# Fitting a Nanobody to the Strands and Loops of a Ruminococcus Protein

A surface built largely from beta strands can place very different side chains next to one another. At this site on a conserved domain protein from Ruminococcus, aromatic and aliphatic groups lie among carboxylates, hydroxyls and exposed backbone. A binder has to cover the nonpolar groups without depriving the polar ones of their hydrogen bonds. The binder here is a nanobody of 121 residues, which meets the target through three loops, CDR1, CDR2 and CDR3.

Target sequence: MLVSTENGTVLIDSFADIEAVIRRSAADGTAEIWLSGDAHYPAIAILLNGDHACVDFFGTDNGNIKMTPGNYPHEIMFRAGGEEWLAPANAVISLDEAVLCAEEFCHSLNLPACVTWQDGV

Starting nanobody: AVQLQASGGGFVQPGGSLRLSCAASGFTSDHGAVGWFRQAPGKEREFVSSITLDFGITNYADSVKGRFTISRDNSKNTVYLQMNSLRAEDTATYYCAKVGHFAFPANAKYWGQGTQVTVSS

Folding the sequences together gives this model.
Amino acid sequence: MLVSTENGTVLIDSFADIEAVIRRSAADGTAEIWLSGDAHYPAIAILLNGDHACVDFFGTDNGNIKMTPGNYPHEIMFRAGGEEWLAPANAVISLDEAVLCAEEFCHSLNLPACVTWQDGV
Amino acid sequence: AVQLQASGGGFVQPGGSLRLSCAASGFTSDHGAVGWFRQAPGKEREFVSSITLDFGITNYADSVKGRFTISRDNSKNTVYLQMNSLRAEDTATYYCAKVGHFAFPANAKYWGQGTQVTVSS
């Protein structure tokens, strides 16, 4: 998997190592991690802040963005594209759910089934 | 400082083509996107298209899908919008801006001056 962080893009083949990157990044505060296969599509963006996350799925170069829906009772701040973004409560999932999404994506290179998705723009 | 500037507008007949350019500089993160937006007189700005800085993931408004193509040069300093099959309804001032989160392009920032596109007989 290509793994893009604030520190650049690296190739990581083990999901255990990808999970460790995700969990360490979340513990350090806000983080943004992108996963894709060699073709840049499909991809997911994982926005992290502690135990909270928002995940976006990008199926094709001309396709809709999908975003995780959630039921968190509060808005959560993430950094997205280097900018602060106050995510609405209906876009926030747990860190554990985000890790499950990442695992399914790394295995299938397809839309994860472990959560429900809503359409973005 | 982050700066974006749109250029390449002009007059064109219905069915014609035009290519816009967005010169972008000063980005402090490899994450995020460049978005194209347009505003007709008396209307709010609307999203047209975006391309991510990481993997070049594209997104399009339904009204322009199949007619417009967003792309980026190898230097990552210029983003293009190729507009084909232009219609009178595409008449607007076109702007480029930085987009932090792709599901919510209304959070776009660092607006430059726009470039006028006029589609008329």
């Amino acid at each position: 998997m290509l793994v893009s962080t604030e520190n650049g893009t690296v190739l990581i083949d083990s999901f255990a190592d990808i999970e460790a990157v995700i969990r360490r990044s979340a513990a350090d505060g806000t983080a943004e991690i992108w996963l894709s296969g060699d073709a840049h599509y499909p991809a997911i963006a994982i926005l992290l802040n502690g135990d909270h996350a928002c995940v976006d799925f990008f199926g094709t170069d001309n396709g809709n963005i999908k975003m995780t829906p959630g039921n968190y009772p509060h808005e959560i701040m993430f950094r997205a594209g280097g900018e602060e973004w106050l995510a609405p409560a209906n876009a926030v999932i747990s860190l554990d759910e985000a890790v499950l999404c990442a695992e399914e994506f790394c295995h299938s290179l397809n839309l994860p089934a472990c959560v429900t998705w809503q359409d973005g723009v | 400082a982050v700066q974006l500037q749109a250029s390449g507008g002009g007059f064109v007949q219905p069915g014609g083509s035009l290519r816009l350019s967005c010169a972008a500089s000063g980005f402090t993160s490899d994450h995020g996107a460049v978005g194209w937006f347009r505003q007709a007189p008396g209307k709010e700005r609307e999203f047209v298209s975006s391309i991510t800085l990481d993997f070049g993931i594209t997104n399009y408004a339904d009204s322009v899908k199949g007619r417009f193509t967003i792309s980026r040069d190898n230097s990552k300093n210029t983003v293009y919008l190729q507009m084909n099959s232009l219609r009178a309804e595409d008449t607007a001032t076109y702007y480029c801006a930085k987009v932090g989160h792709f599901a919510f392009p209304a959070n776009a920032k660092y607006w430059g001056q726009g470039t006028q596109v006029t589609v008329s007989s």

All structures and outcomes described here are computed predictions, not laboratory measurements. Residues are numbered sequentially along each chain, rather than by an antibody convention. Each variant is compared with the parent sequence, meaning the best design up to that point, and every change is made in the nanobody.

## CDR1 at the edge of the site

The first variant carries His31Phe, and its predicted affinity falls. In the parent sequence, nanobody His31 lies against target Ser4, Thr5 and Glu32 and forms a hydrogen bond to the Glu32 backbone. With phenylalanine, the nanobody cannot be placed reliably on the target. A larger ring with no polar atoms may be a poor match for these neighbors. His31 stays.

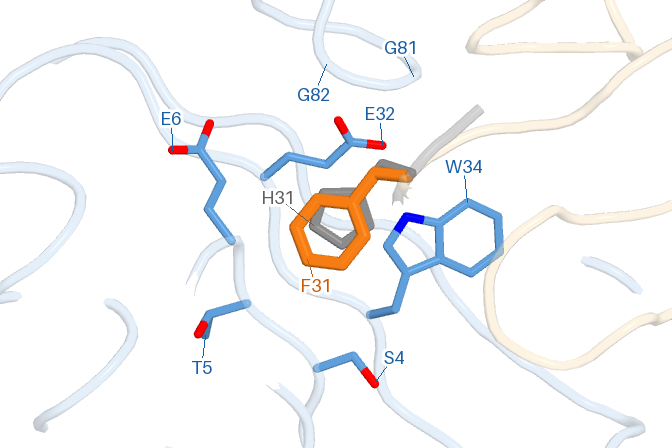
His31Phe, with the old side chain in gray, the new one in orange, and target residues including Ser4, Thr5 and Glu32 in blue. The close-ups each come from a single predicted structure, whose polar contacts are dashed; some don't hold up in repeat predictions, and the text doesn't count them.

With Ser29Met, computed binding goes down. Nanobody Ser29 only grazes target Gly81 and Gly82, yet the methionine variant has no dependable bound arrangement. A long side chain might be hard to accommodate beside this target loop, although such light contacts do not establish a cause. The serine is kept.

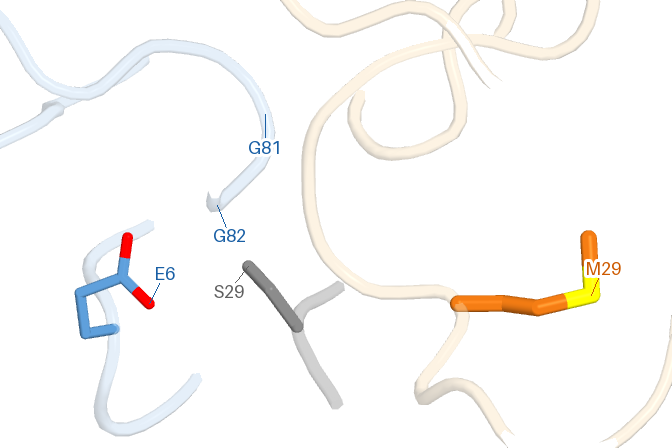
Ser29Met, with the variant superimposed on the parent pose, near target Glu6, Gly81 and Gly82.

## CDR3 on the target's strands

Gly100Val makes predicted affinity rise sharply. Nanobody Gly100, having no side chain, makes only glancing contact with target Ala80 and Gly81. Valine rests against target Glu83 and Trp85, so its branched hydrocarbon probably fills space left empty beside the indole ring. It may also stiffen the loop.

Other contacts adjust as well. Nanobody Ser29 settles against target Gly81 and nanobody Phe55 against target Ala39, while nanobody Asp54 leaves target Trp34. Nanobody His31 moves its hydrogen bond from the target's Glu32 backbone to Ser4. This variant becomes the parent sequence.

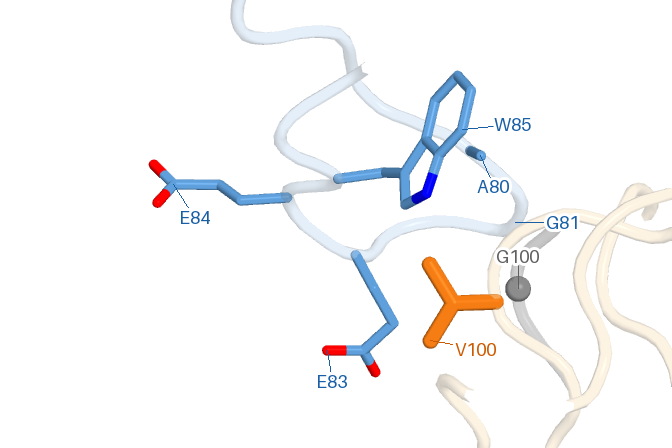
Gly100Val beside target Ala80, Gly81, Glu83 and Trp85.

After Phe102Leu, computed binding is essentially unchanged. Nanobody Phe102 touches target Phe58 and Ile65, whereas leucine touches target Trp34 and Phe58. One nonpolar contact replaces another within the same patch, which suggests that an aromatic ring is not required here. The parent sequence retains Phe102.

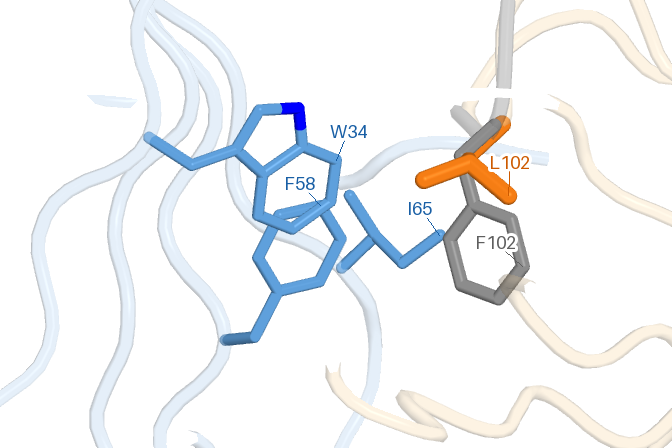
Phe102Leu among target Trp34, Phe58 and Ile65.

The next variant combines Val100Leu + Phe102Gln, and predicted affinity falls steeply. The nanobody adopts a different pose, in which Leu100 meets target Ala80 and Gly81 instead of Glu83 and Trp85. Nanobody Gln102 finds no lasting partner, giving up the contacts with target Phe58 and Ile65. Leucine may fit poorly in valine's space, or a polar amide may be unsuited to the hydrophobic patch. The two effects cannot be separated, and neither change is kept.

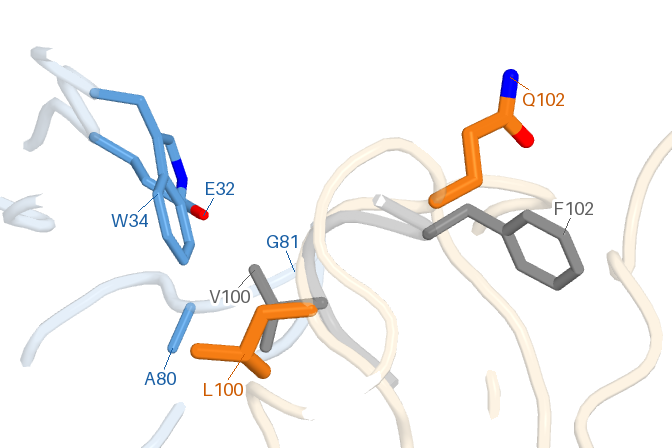
Val100Leu + Phe102Gln, with the parent nanobody superimposed on the new pose, near target Glu32, Trp34, Ala80 and Gly81.

## CDR1 beside the target's N-terminal strand

Computed binding goes down with His31Met + Gly32Glu. Nanobody Met31 keeps histidine's contacts with target Thr5, Glu32 and Trp34 and also lies against Ser4 and Glu6, but the hydrogen bond to Ser4 is gone. The nanobody's new Glu32, like the glycine before it, merely brushes target Gly81. Elsewhere, nanobody Ser29 loses target Gly81, and nanobody Phe55 loses target Ser36 and Ala39. The cost could come from the missing hydrogen bond, from an added carboxylate near an acidic surface, or from both. The pair is set aside.

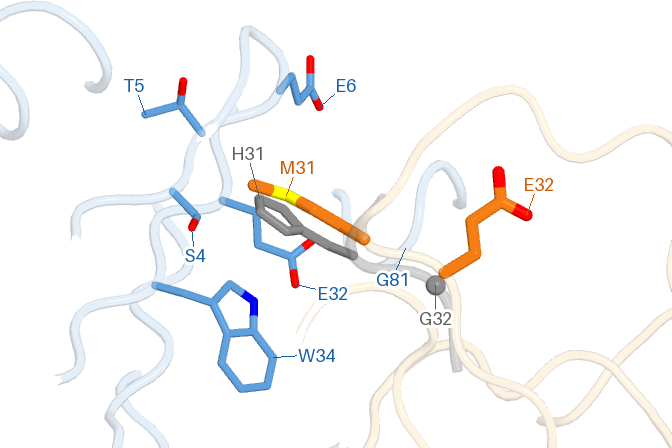
His31Met + Gly32Glu with target Ser4, Thr5, Glu6, Glu32, Trp34 and Gly81.

## CDR2 and the middle of CDR3

For Leu53Phe + Phe104Thr, predicted affinity rises. Nanobody position 53 has no persistent contact with the target as either leucine or phenylalanine. At nanobody position 104, phenylalanine lies against target Met67, Trp85 and Pro88, while the smaller threonine touches Met67 and Val121.

Nanobody His31 returns its hydrogen bond from target Ser4 to the Glu32 backbone and loses contact with target Trp34. Nanobody Asp54 gains a hydrogen bond to that tryptophan, although it also approaches the like charge of target Glu32. These mixed shifts do not clearly explain the gain, and neither change can be credited alone. Both enter the parent sequence.

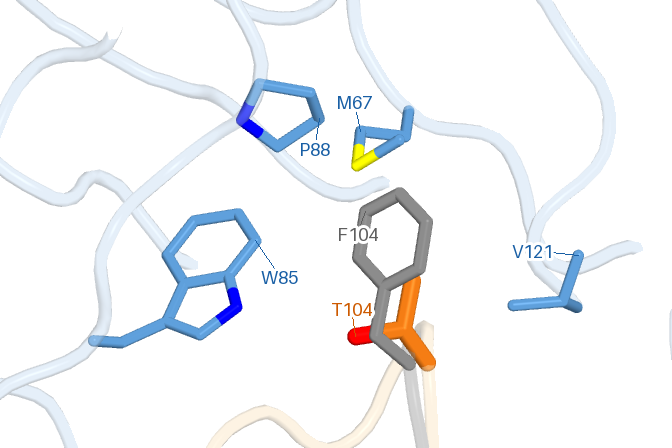
Phe104Thr near target Met67, Trp85, Pro88 and Val121.

Phe102Pro leaves predicted affinity about where it was. Like leucine earlier, proline contacts target Trp34 and Phe58 in place of Phe58 and Ile65. The loop apparently accepts proline's constrained backbone, and this patch seems to accommodate nonpolar side chains of quite different shapes. Nanobody Phe102 remains.

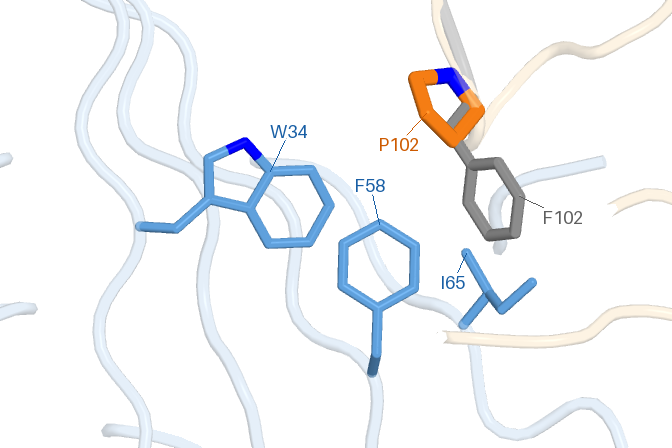
Phe102Pro beside target Trp34, Phe58 and Ile65.

In the variant Thr58Met + Ala103Tyr, computed binding holds roughly steady. Nanobody Met58 preserves the backbone hydrogen bond to target Tyr41 but lacks the one made by threonine's hydroxyl. Nanobody Ala103 touches target Asp56 and forms a backbone-to-backbone hydrogen bond with Val121, whereas tyrosine lies against target Ile65, Met67 and Gly120. In addition, nanobody Tyr60 reaches target Asn62, and nanobody Thr104 loses target Val121. Gains and losses may simply cancel, and the pair is not carried forward.

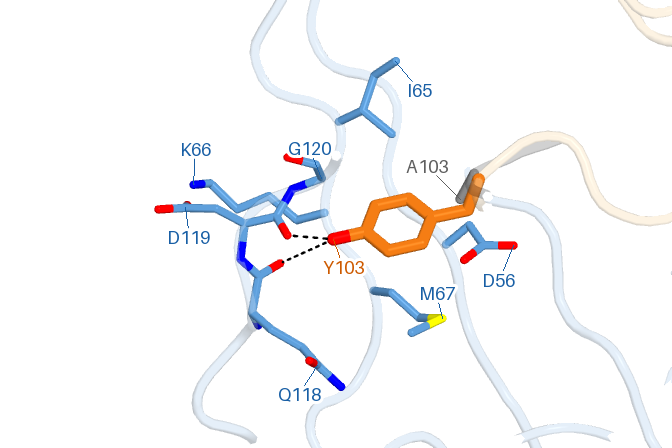
Ala103Tyr with target residues including Asp56, Ile65, Met67 and Gly120.

Asn107His has no appreciable effect on predicted affinity. Nanobody Asn107 scarcely reaches target Trp85, and histidine makes no consistent contact. Neither residue appears to contribute much to the interface, so the parent sequence stands.

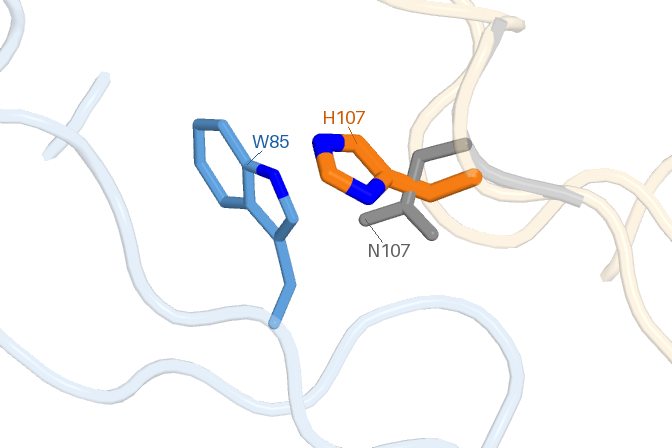
Asn107His and target Trp85.

## CDR1 and the target's N-terminal turn

When the change is His31Asn, computed binding goes down sharply. In the current parent sequence, nanobody His31 rests on target Thr5, Glu6 and Glu32 and hydrogen bonds to the Glu32 backbone. The asparagine variant yields no trustworthy pose. Because asparagine can also donate and accept hydrogen bonds, polarity alone seems insufficient. Taken with the phenylalanine result, this suggests that the site favors histidine's combination of a compact ring and polar nitrogens. His31 is retained.

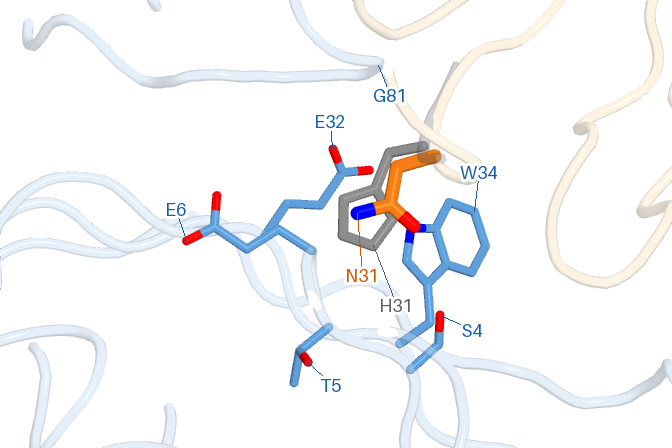
His31Asn near target Ser4, Thr5, Glu6 and Glu32.

Predicted affinity rises with Asp30Arg. Nanobody Asp30 only skims target Glu6 and Gly8. Arginine lies against both, forms hydrogen bonds to target Ser4 and Thr9, and bonds to the backbone of Thr5 and Gly8. Its own backbone also bonds to target Glu6. The long side chain probably helps by delivering guanidinium donors to oxygens that aspartate cannot use, and the change removes a negative charge near a target glutamate.

Next door, nanobody His31 regains its hydrogen bond to target Ser4 and its contact with Trp34, releasing the Glu32 backbone. Nanobody Asp54 loses its bond to target Trp34 but is no longer close to the charge of target Glu32. Arg30 joins the parent sequence.

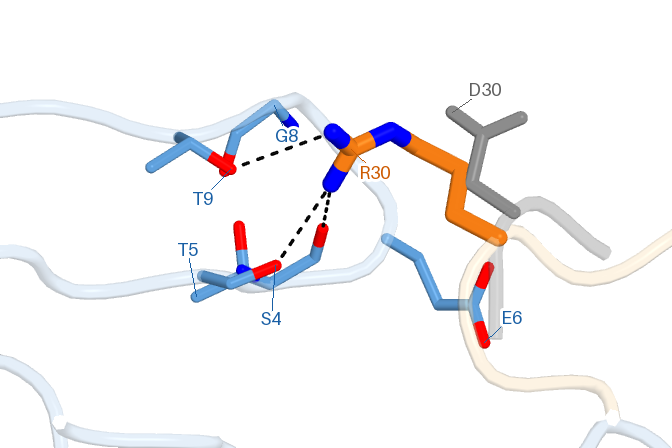
Asp30Arg alongside target Ser4, Thr5, Glu6, Gly8 and Thr9.

## Around the target's aromatic residues

With Thr52Leu + His101Glu, predicted affinity falls a long way. In the parent sequence, nanobody Thr52 rests on target Trp34, while nanobody His101 lies against target Asp56 and Trp85 and hydrogen bonds to the aspartate. No reliable complex emerges for the variant. Glutamate would put a carboxylate beside target Asp56, making repulsion a plausible cause, but the larger leucine could also crowd Trp34. Neither change is tested alone, and neither is kept.

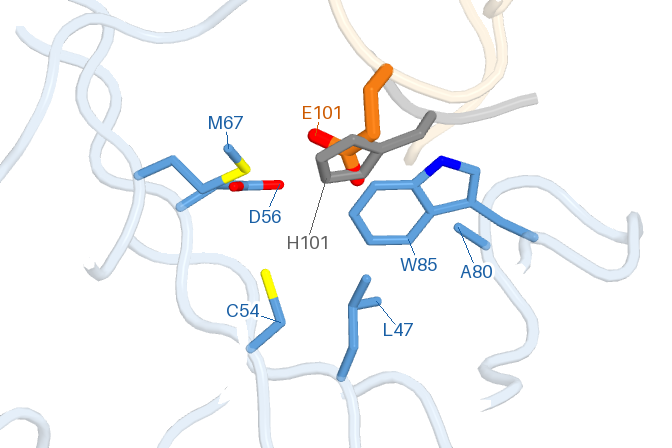
His101Glu with target residues including Asp56, Met67, Ala80 and Trp85.

Computed binding stays about level with Thr58Ala. Nanobody Thr58 bonds to target Tyr41 through both its backbone and its side chain, and alanine keeps only the backbone bond. Nearby, nanobody Phe55 gains contact with target Ser4 and loses its backbone bond to His40. As in the variant containing Met58, the hydroxyl appears dispensable. The parent sequence is unchanged.

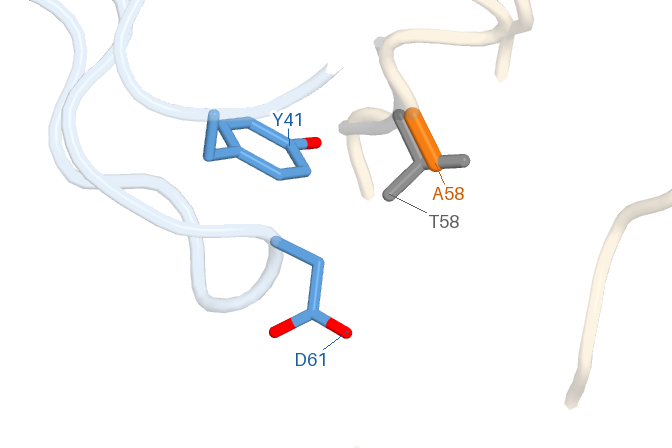
Thr58Ala beside target Tyr41 and Asp61.

His31Phe, now made in the parent sequence containing Arg30, sends computed binding down. This time the complex can be modelled, with phenylalanine against target Ser4, Thr5, Glu6, Glu32 and Trp34. It cannot supply histidine's hydrogen bond to Ser4, and nanobody Arg30 and Asp54 lose their bonds to the same serine. Nanobody Thr52 also parts from target Trp34. The ring thus covers much the same surface but seems to disrupt a polar network, and histidine stays.

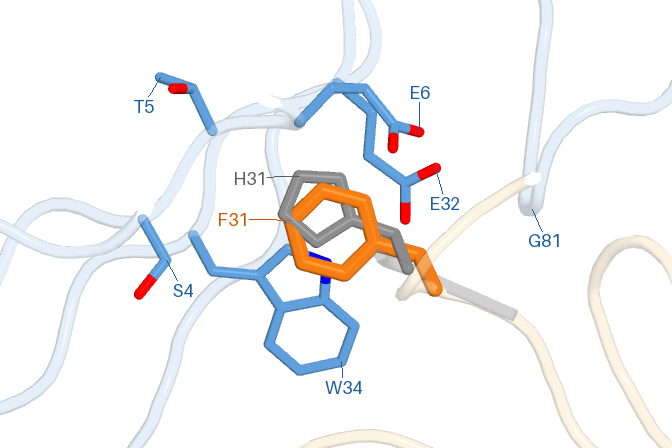
His31Phe among target Ser4, Thr5, Glu6, Glu32 and Trp34.

Phe55Leu produces a large fall in predicted affinity. Nanobody Phe55 spans target Trp34, Leu35, Ser36 and Ala39, and its backbone bonds to His40. Leucine instead meets target Tyr41 and Phe58 as the pose shifts. Nanobody Arg30 gives up its bond to target Ser4 and engages Trp34 and His40, while nanobody Ser29 loses target Glu6 and Gly81. The broad, flat ring probably helps to hold the whole nanobody in register, and it is retained. The same substitution is neutral at position 102, which shows how much a conservative change depends on its surroundings.

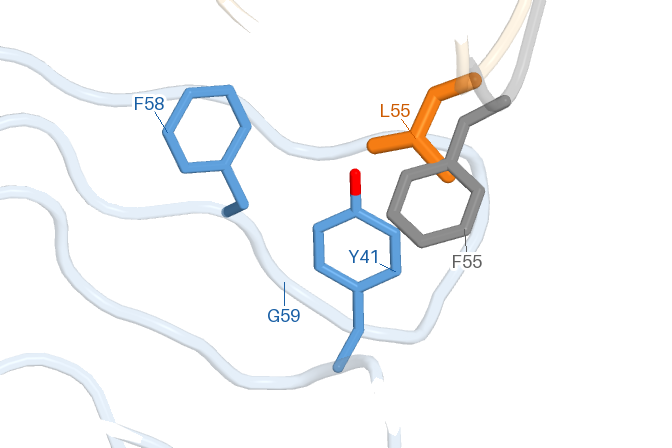
Phe55Leu, with the parent nanobody superimposed on the new pose, near target Tyr41, Phe58 and Gly59.

## The interface as a whole

The best design carries Asp30Arg + Leu53Phe + Gly100Val + Phe104Thr. Its predicted affinity is far above that of the starting nanobody, and its interface is modelled with confidence.

Final nanobody: AVQLQASGGGFVQPGGSLRLSCAASGFTSRHGAVGWFRQAPGKEREFVSSITFDFGITNYADSVKGRFTISRDNSKNTVYLQMNSLRAEDTATYYCAKVVHFATPANAKYWGQGTQVTVSS

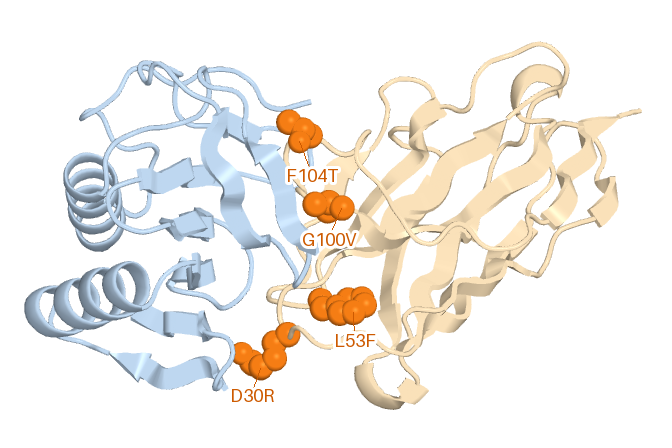
The final complex, with the target in pale blue, the nanobody in pale orange, and the side chains that differ from the start as orange spheres.

The predictions favor a binder that brings hydrogen bond donors to the target's polar edge and well-fitted nonpolar groups to its tryptophans. In CDR1, this means arginine at 30 and histidine at 31, facing the target segment from Ser4 to Thr9. In CDR2, it means phenylalanine at 55, which joins nanobody Thr52 and Ile57 around target Trp34. In CDR3, it means a compact valine at 100 against target Trp85, with histidine at 101 as a partner for target Asp56. Nanobody Lys98, Lys109 and Tyr110 also engage target Glu83 in the model, although no variant tests them.

There is more freedom at nanobody position 102, where phenylalanine, leucine and proline perform similarly, at 58, where the backbone bond survives replacement of the side chain, and at the peripheral position 107. Phe53 and Thr104 are supported only as a pair. The predictions argue against methionine at 29, replacing His31, leaving position 100 without a side chain, or exchanging the ring at 55 for leucine. With less certainty, since the evidence comes from paired changes, they also discourage a polar amide at 102 and new carboxylates facing this acidic surface.